A proline in a surface loop of LptC, a bacterial protein that helps export lipopolysaccharide, was the landmark of this binding site. The starting nanobody gathered side chains from all three of its binding loops (CDRs) around that ring, while CDR3 also reached a hydrophobic patch on the target's strands.

The target sequence: MRHRGFSLGLVLVASFLVGCSERQLTAPQLAASAGQIAAQMACGHVSGAFVFSRFQFTSQTTAVGEGSVQGDLSGRFSAEYFDIVQRGNGVIQMRAHHTITRSTGTIRTSDEILLLPDQDPAVARPDSRLAVIGGTGAYDGATGLLHTHGQLNLVTLAGSLQYKGQVCVP

The starting nanobody: EVQLVESGGGLVQPGGSLRLSCTASGMISNIYYMGWYRQAPGNQRELAATISSDGNTNLADSVKGRFTISRDKNTVYLQMNSLKPEDTAVYYCHLLEKKGQLNRTEYWGQGTQVTVSS

In silico complex, binder last:
């Protein structure tokens, strides 16, 4: 199986060095192929929203939250937020763990969250990466990455948060 | 206990000027922003101008070039020049206090009417 050759020079490390592998694995149905083995991952694109029903500080730098998940990962979520800090450029930075609970199992994430400033000083704009680090049931061994965007009112702590990305299961 | 006391509103002809002031009284430990929002009849309240604790200002596009915001300690001023009938609204003083790394507390004045009419 020859990969597009082009090539040139060697840097190519890329080329016909042994390795077949680039990815090709695209969102669609590759997981259904015959020969898919436990060593292969089946990936799907997902999108939707997190809708908070509760957000509560537990210290100056920690909080907990919970609510519903809408869209492709529909279910419930709970989260712990920590290392909350305002930087000098107006950005608020934090880390979190989310657990998404669906009827078929749970998904866990380890998150890096930025809250970016807005023209309205009472508003911040989340811009976050949620790394899928595992799960249970149908999501045992899950990996993936979600990005989130939205808005948050810093007075009421109300807001909206959309997610988009990929979840992969063995 | 924290109160925002506004003054300077009134009736003015098109092309005229007004200067609003707002003084915060009571115990405020860490002012994050002060500013002015306005609400015309039938409309939602909208940002007009803000100034940060570091003196950075932000003005709505509709008032740029005509309005200037400034602050001296716990008092914020809005100089409104070249007033138009579209500037007719109740102007509310607004203060954000930094309570923690993420959360803010807000305070509002009772509002002062600005009417631009011949």

Every structure and binding effect here was computed rather than measured, and any could be mistaken. Residues are numbered sequentially along each chain, not by an antibody scheme. Each mutant was built on the best design so far, called the baseline, and compared with it.

## Y33I

The binder's Tyr33, in CDR1, rested against the target's Pro121. Relative to the baseline, Y33I was predicted to bind far worse. Ile33 still touched the proline, so the contacts did not explain the loss, though a branched side chain may have fitted less comfortably than the flat ring.

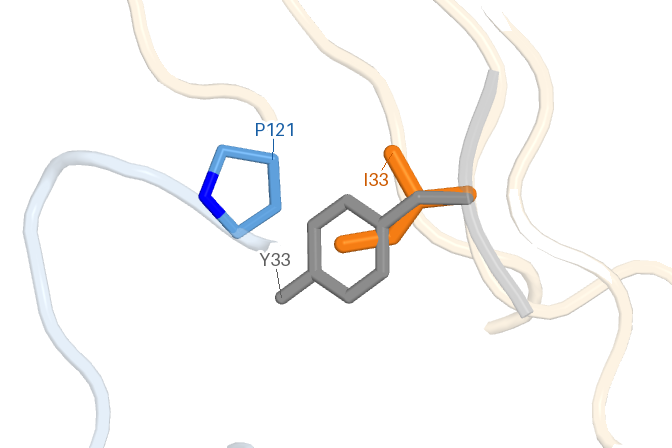
Y33I beside the target's Pro121, with the old binder laid onto the new pose, the old side chain in gray, the new one in orange and the target in blue. Throughout, dashed lines are the polar contacts of just the one model drawn; only those that persist from model to model count as bonds in the text.

## T50I/Q101R

Thr50 in CDR2 also touched the target's Pro121, while Gln101 in CDR3 lay against the target's Ile84 and Val85 and hydrogen-bonded to the Gln86 backbone. T50I/Q101R came out of the modelling as a much poorer binder than the baseline. It could not be placed reliably on the target, and the effects of added bulk and added charge could not be separated.

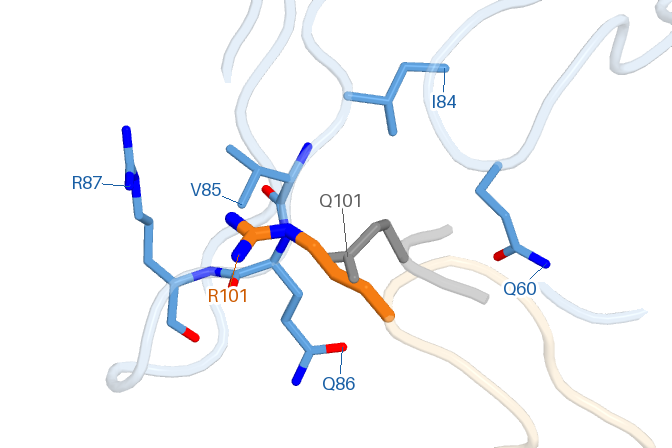
Q101R laid onto the earlier pose, near the target's Gln60, Ile84, Val85 and Gln86.

## E106N

Glu106, late in CDR3, leaned on the target's Val155. The computed verdict on E106N was that binding worsened sharply. No dependable complex emerged. Asparagine is shorter and uncharged, so either reach or charge may have mattered.

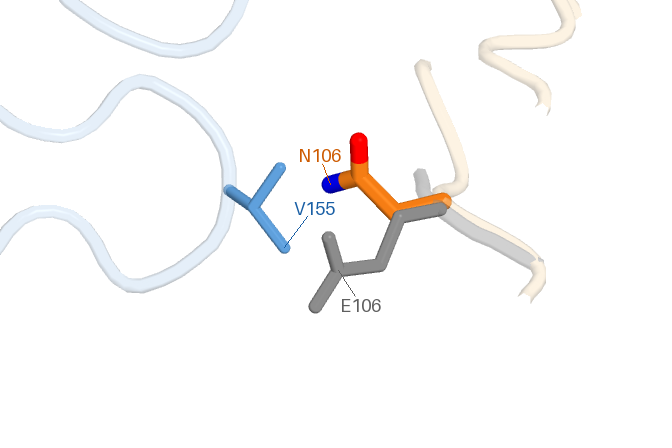
E106N overlaid on the earlier pose beside the target's Val155.

## L96F/Q101W

The binder's Leu96 sat against the target's Pro121 and Ala122, and its Gln101 lay along target residues Ile84 to Gln86. The L96F/Q101W mutant was expected to bind much more weakly. Its position on LptC was uncertain. The aromatic rings may have crowded the interface, but neither was tested alone.

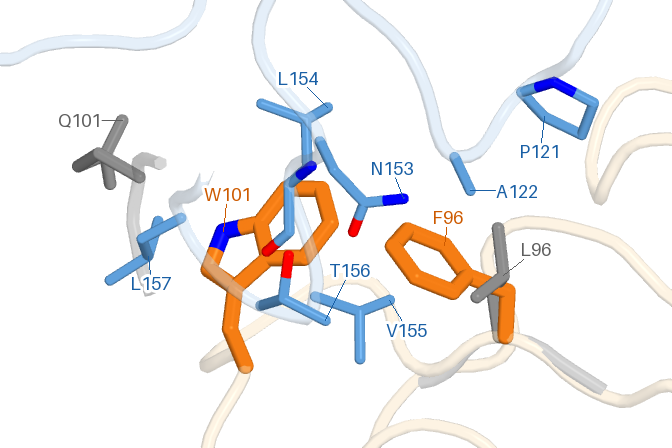
L96F/Q101W laid onto the earlier pose, with the target's Pro121, Ala122 and Asn153 to Leu157.

## Y33V/L102I

The binder's Tyr33 touched the target's Pro121, while Leu102 in CDR3 met the target's hydrophobic patch at Phe55, Phe57, Ile92 and Leu157. When Y33V/L102I was modelled, it appeared to enhance binding, and both substitutions entered the baseline.

Val33 kept the proline contact. Ile102 still touched the target's Phe57 and Ile92, but traded Phe55 and Leu157 for Ile84, Met94 and Leu115. Isoleucine matches leucine in size but branches closer to the backbone, which may have suited that part of the patch. The gain belonged to the pair, since neither substitution was isolated.

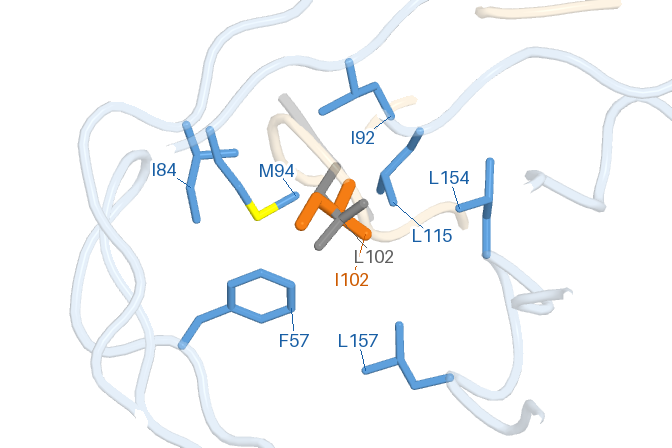
L102I among the target's Phe57, Ile84, Ile92, Met94, Leu115, Leu154 and Leu157.

## T50G/D54Q

In CDR2, Thr50 pressed on the target's Pro121 and Asp54 only grazed its Asn89. Against the new baseline, T50G/D54Q was predicted to bind far worse. The model settled on no clear arrangement. Glycine removes the side chain that met the proline and loosens the backbone, though losing the aspartate could also have contributed.

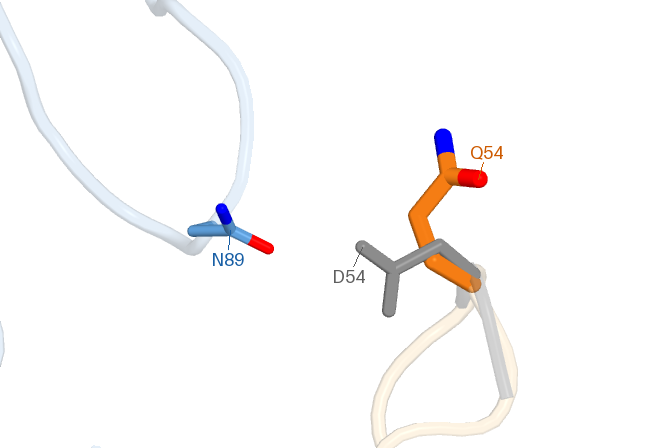
D54Q superimposed on the earlier pose next to the target's Asn89.

## R104M

Arg104 in CDR3 hydrogen-bonded to the target's Gln86. It also lay against the target's Leu154, and their backbones shared a hydrogen bond. R104M made a much poorer predicted binder than the baseline. Met104 preserved both interactions with Leu154 but lost the bond to Gln86. Methionine can mimic arginine's greasy stem but not its charged, hydrogen-donating tip, so the tip was probably what mattered.

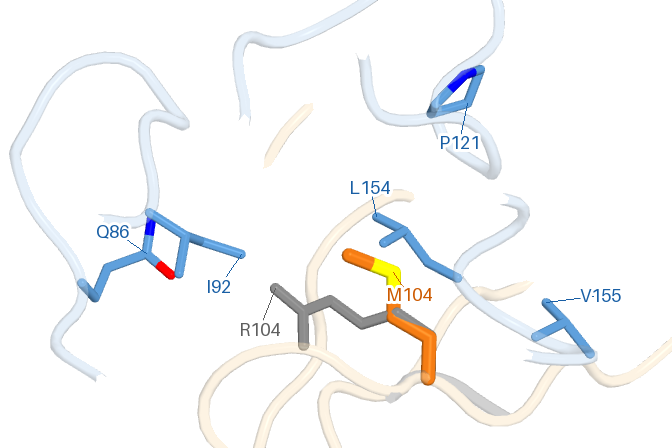
R104M with the target's Gln86, Ile92, Pro121, Leu154 and Val155.

## R104I

Isoleucine next replaced the binder's Arg104, the link between the target's Gln86 and Leu154. For R104I, the computed verdict was greatly worsened binding. Its contacts could not be trusted, but a short hydrocarbon side chain has no way to hydrogen-bond to Gln86, a plausible cause.

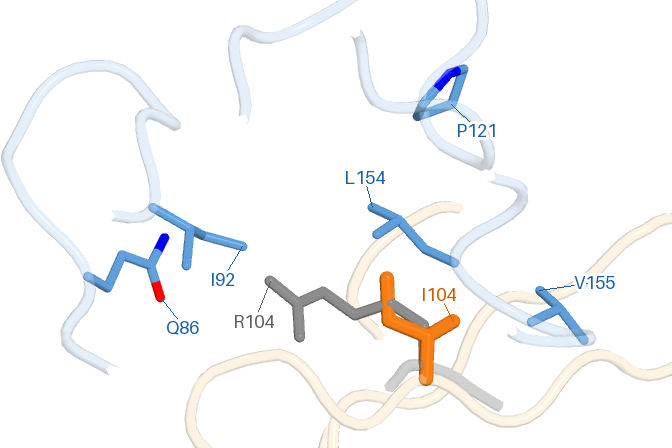
R104I near the target's Gln86, Ile92, Pro121, Leu154 and Val155.

## R104G

Glycine at binder position 104 removed the side chain that had met the target's Gln86 and Leu154. The R104G mutant bound far worse in the prediction, with no reliable placement. It probably gave up both the polar link and the packing, while making CDR3 more flexible.

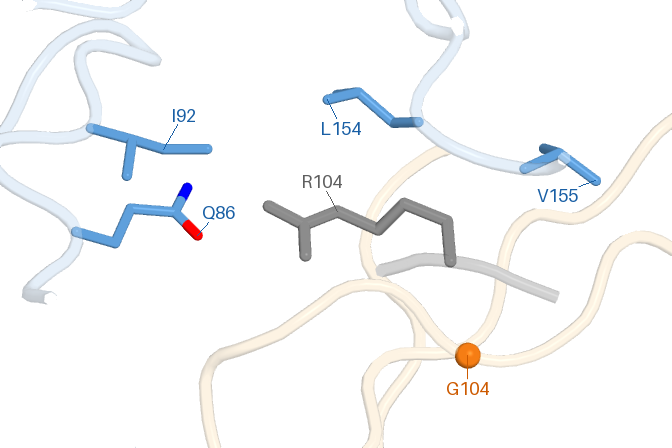
R104G laid onto the earlier pose, with the target's Gln86, Ile92, Leu154 and Val155.

## L96Q/N103S

In CDR3, Leu96 covered the target's Pro121 and Ala122, and Asn103 rested on its Phe57. Modelling L96Q/N103S suggested that it severely impaired binding. The geometry remained unresolved. A polar amide may have been a poor partner for proline and alanine, or serine may have been too short to reach the phenylalanine.

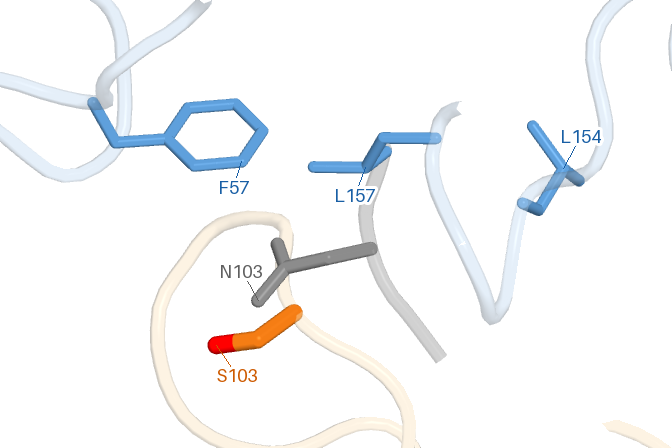
N103S overlaid on the earlier pose near the target's Phe57, Leu154 and Leu157.

## E97P/N103P

The binder's Glu97 had no consistent contact with LptC, whereas Asn103 touched the target's Phe57. Relative to the baseline, E97P/N103P was expected to bind far worse. No convincing complex was found. Proline restricts the backbone and removes its amide hydrogen, so either substitution could have distorted CDR3.

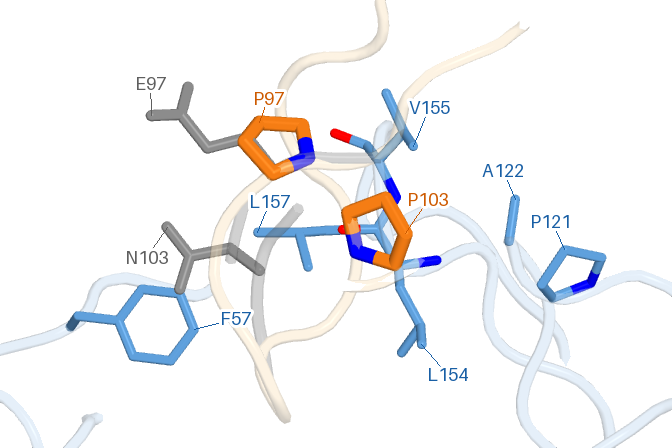
E97P/N103P laid onto the earlier pose, with the target's Phe57, Pro121, Ala122 and Leu154.

## L96Y

This time the binder's Leu96, which touched the target's Pro121 and Ala122, changed alone. L96Y was modelled as a far poorer binder than the baseline, and its placement was doubtful. Tyrosine is both bulkier and more polar than leucine. Together with the earlier phenylalanine and glutamine double mutants, this suggested a space suited to a medium-sized aliphatic side chain.

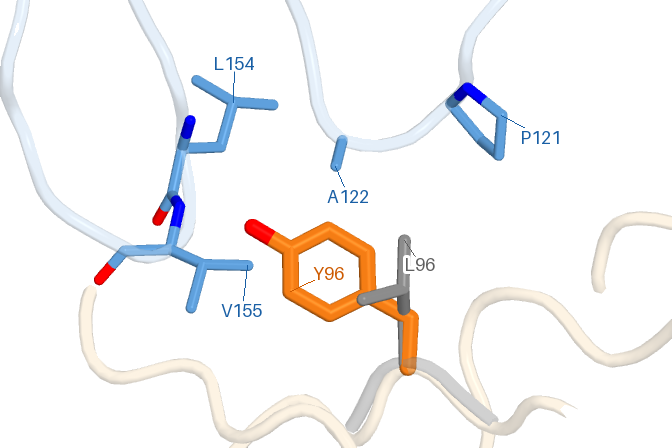
L96Y superimposed on the earlier pose beside the target's Pro121, Ala122, Leu154 and Val155.

## Q101Y/N103T

The binder's Gln101 touched the target's Ile84 and Val85 and bonded to the Gln86 backbone, while the binder's Asn103 leaned on the target's Phe57. The predicted verdict on Q101Y/N103T was that binding worsened.

Tyr101 lay against Ile84, Val85 and Gln86 without the hydrogen bond, and Thr103 only brushed the target's Phe57, Leu154 and Leu157. Elsewhere in CDR3, Ile102 lost the target's Met94 and Arg104 lost its bond to Gln86, although Lys98 gained one to that residue. The new bond apparently did not make up for the disturbance along the loop.

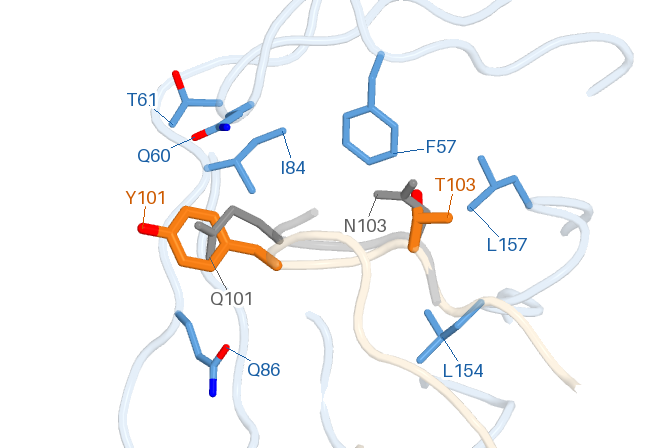
Q101Y/N103T with the target's Phe57, Ile84, Gln86, Leu154 and Leu157.

## Y32R/N103L

Tyr32 in CDR1 sat against the target's Gln86, and Asn103 in CDR3 against its Phe57. The Y32R/N103L mutant was computed to bind much worse. Leucine would seem a natural partner for phenylalanine, but with no trustworthy structure and a new charge in CDR1, the cause stayed open.

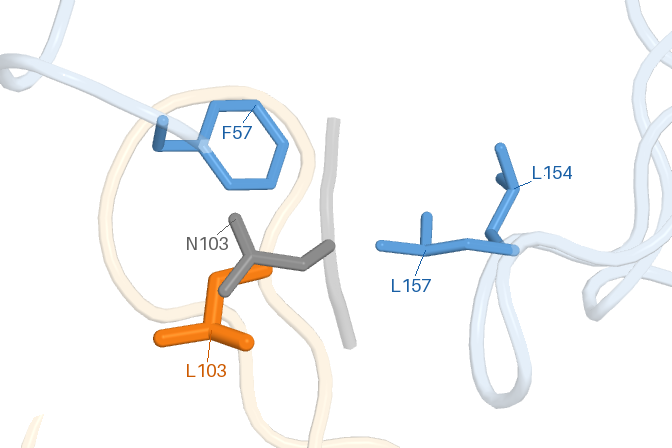
N103L laid onto the earlier pose near the target's Phe57, Leu154 and Leu157.

## N58F

Asn58 in CDR2 hydrogen-bonded to the backbone of the target's Gln119. In the model, N58F appeared to impair binding greatly, leaving no well-defined complex. Phenylalanine's side chain cannot make that bond, and its ring may have been too large for the space beside the target's loop.

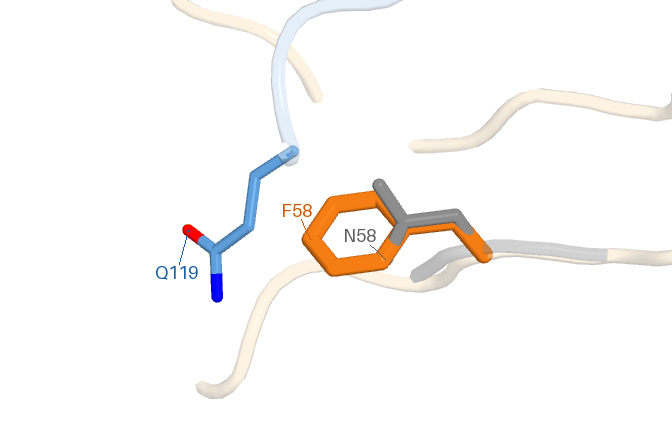
N58F overlaid on the earlier pose beside the target's Gln119.

## V33A

The binder's Val33 rested on the target's Pro121. Relative to the baseline, V33A was predicted to bind better, and it was kept.

Ala33 still touched the proline, and the neighbouring contacts shifted. The binder's Tyr37 now pressed against the target's Asp120, while the target's Gln119 gained packing from binder Leu47 and a hydrogen bond from the backbone of binder Leu59. Asn58 lost its bond to Gln119 but stayed in contact. The smaller side chain may have let the target's loop settle against the nanobody framework. Size alone was not the rule, however, since tyrosine had fared far better than isoleucine.

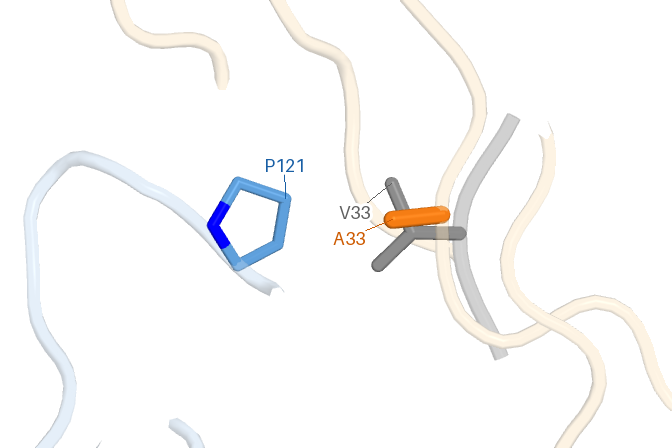
V33A beside the target's Pro121.

## What the predictions favored

The best design combined Y33A/L102I and was predicted to bind far better than the starting nanobody, with a confidently modelled interface.

Its sequence: EVQLVESGGGLVQPGGSLRLSCTASGMISNIYAMGWYRQAPGNQRELAATISSDGNTNLADSVKGRFTISRDKNTVYLQMNSLKPEDTAVYYCHLLEKKGQINRTEYWGQGTQVTVSS

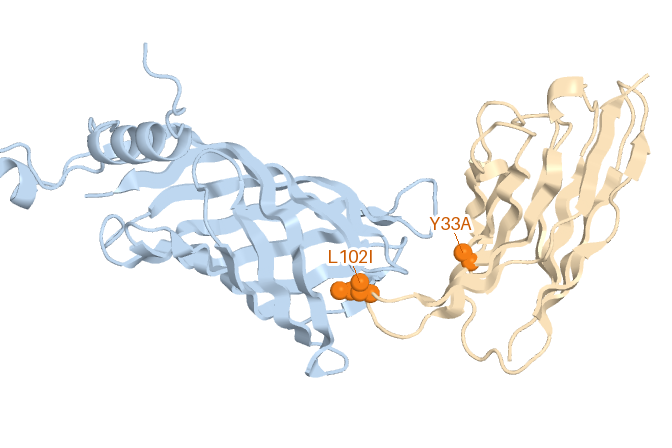
The final complex, with LptC in pale blue, the nanobody in pale orange and the Y33A/L102I side chains as orange spheres.

The predictions favored a close fit around the target's Gln119 to Ala122 loop. On the binder, that meant a small alanine at 33, with Thr50 and the aliphatic Leu96, against the proline. Framework Tyr37 supplied a hydrogen bond to the target's Asp120, and the binder's Leu47, Asn58 and Leu59 backbone met Gln119.

In CDR3, they favored a branched hydrophobic residue at 102, here isoleucine, on the target's Phe57, Ile84, Met94 and Leu115. Around it, the binder's Gln101 and Arg104 offered long polar side chains to the target's Gln86, with Arg104 also holding Leu154. The binder's Asn103 and Glu106 were best left against the target's Phe57 and Val155.

The predictions disfavored replacing the binder's Arg104 with a nonpolar residue, or placing isoleucine at 33, phenylalanine at 58, tyrosine at 96 or asparagine at 106. Bulkier residues at 101, changes at 50 or 103 and prolines in CDR3 also fared poorly, though these were only seen in double mutants.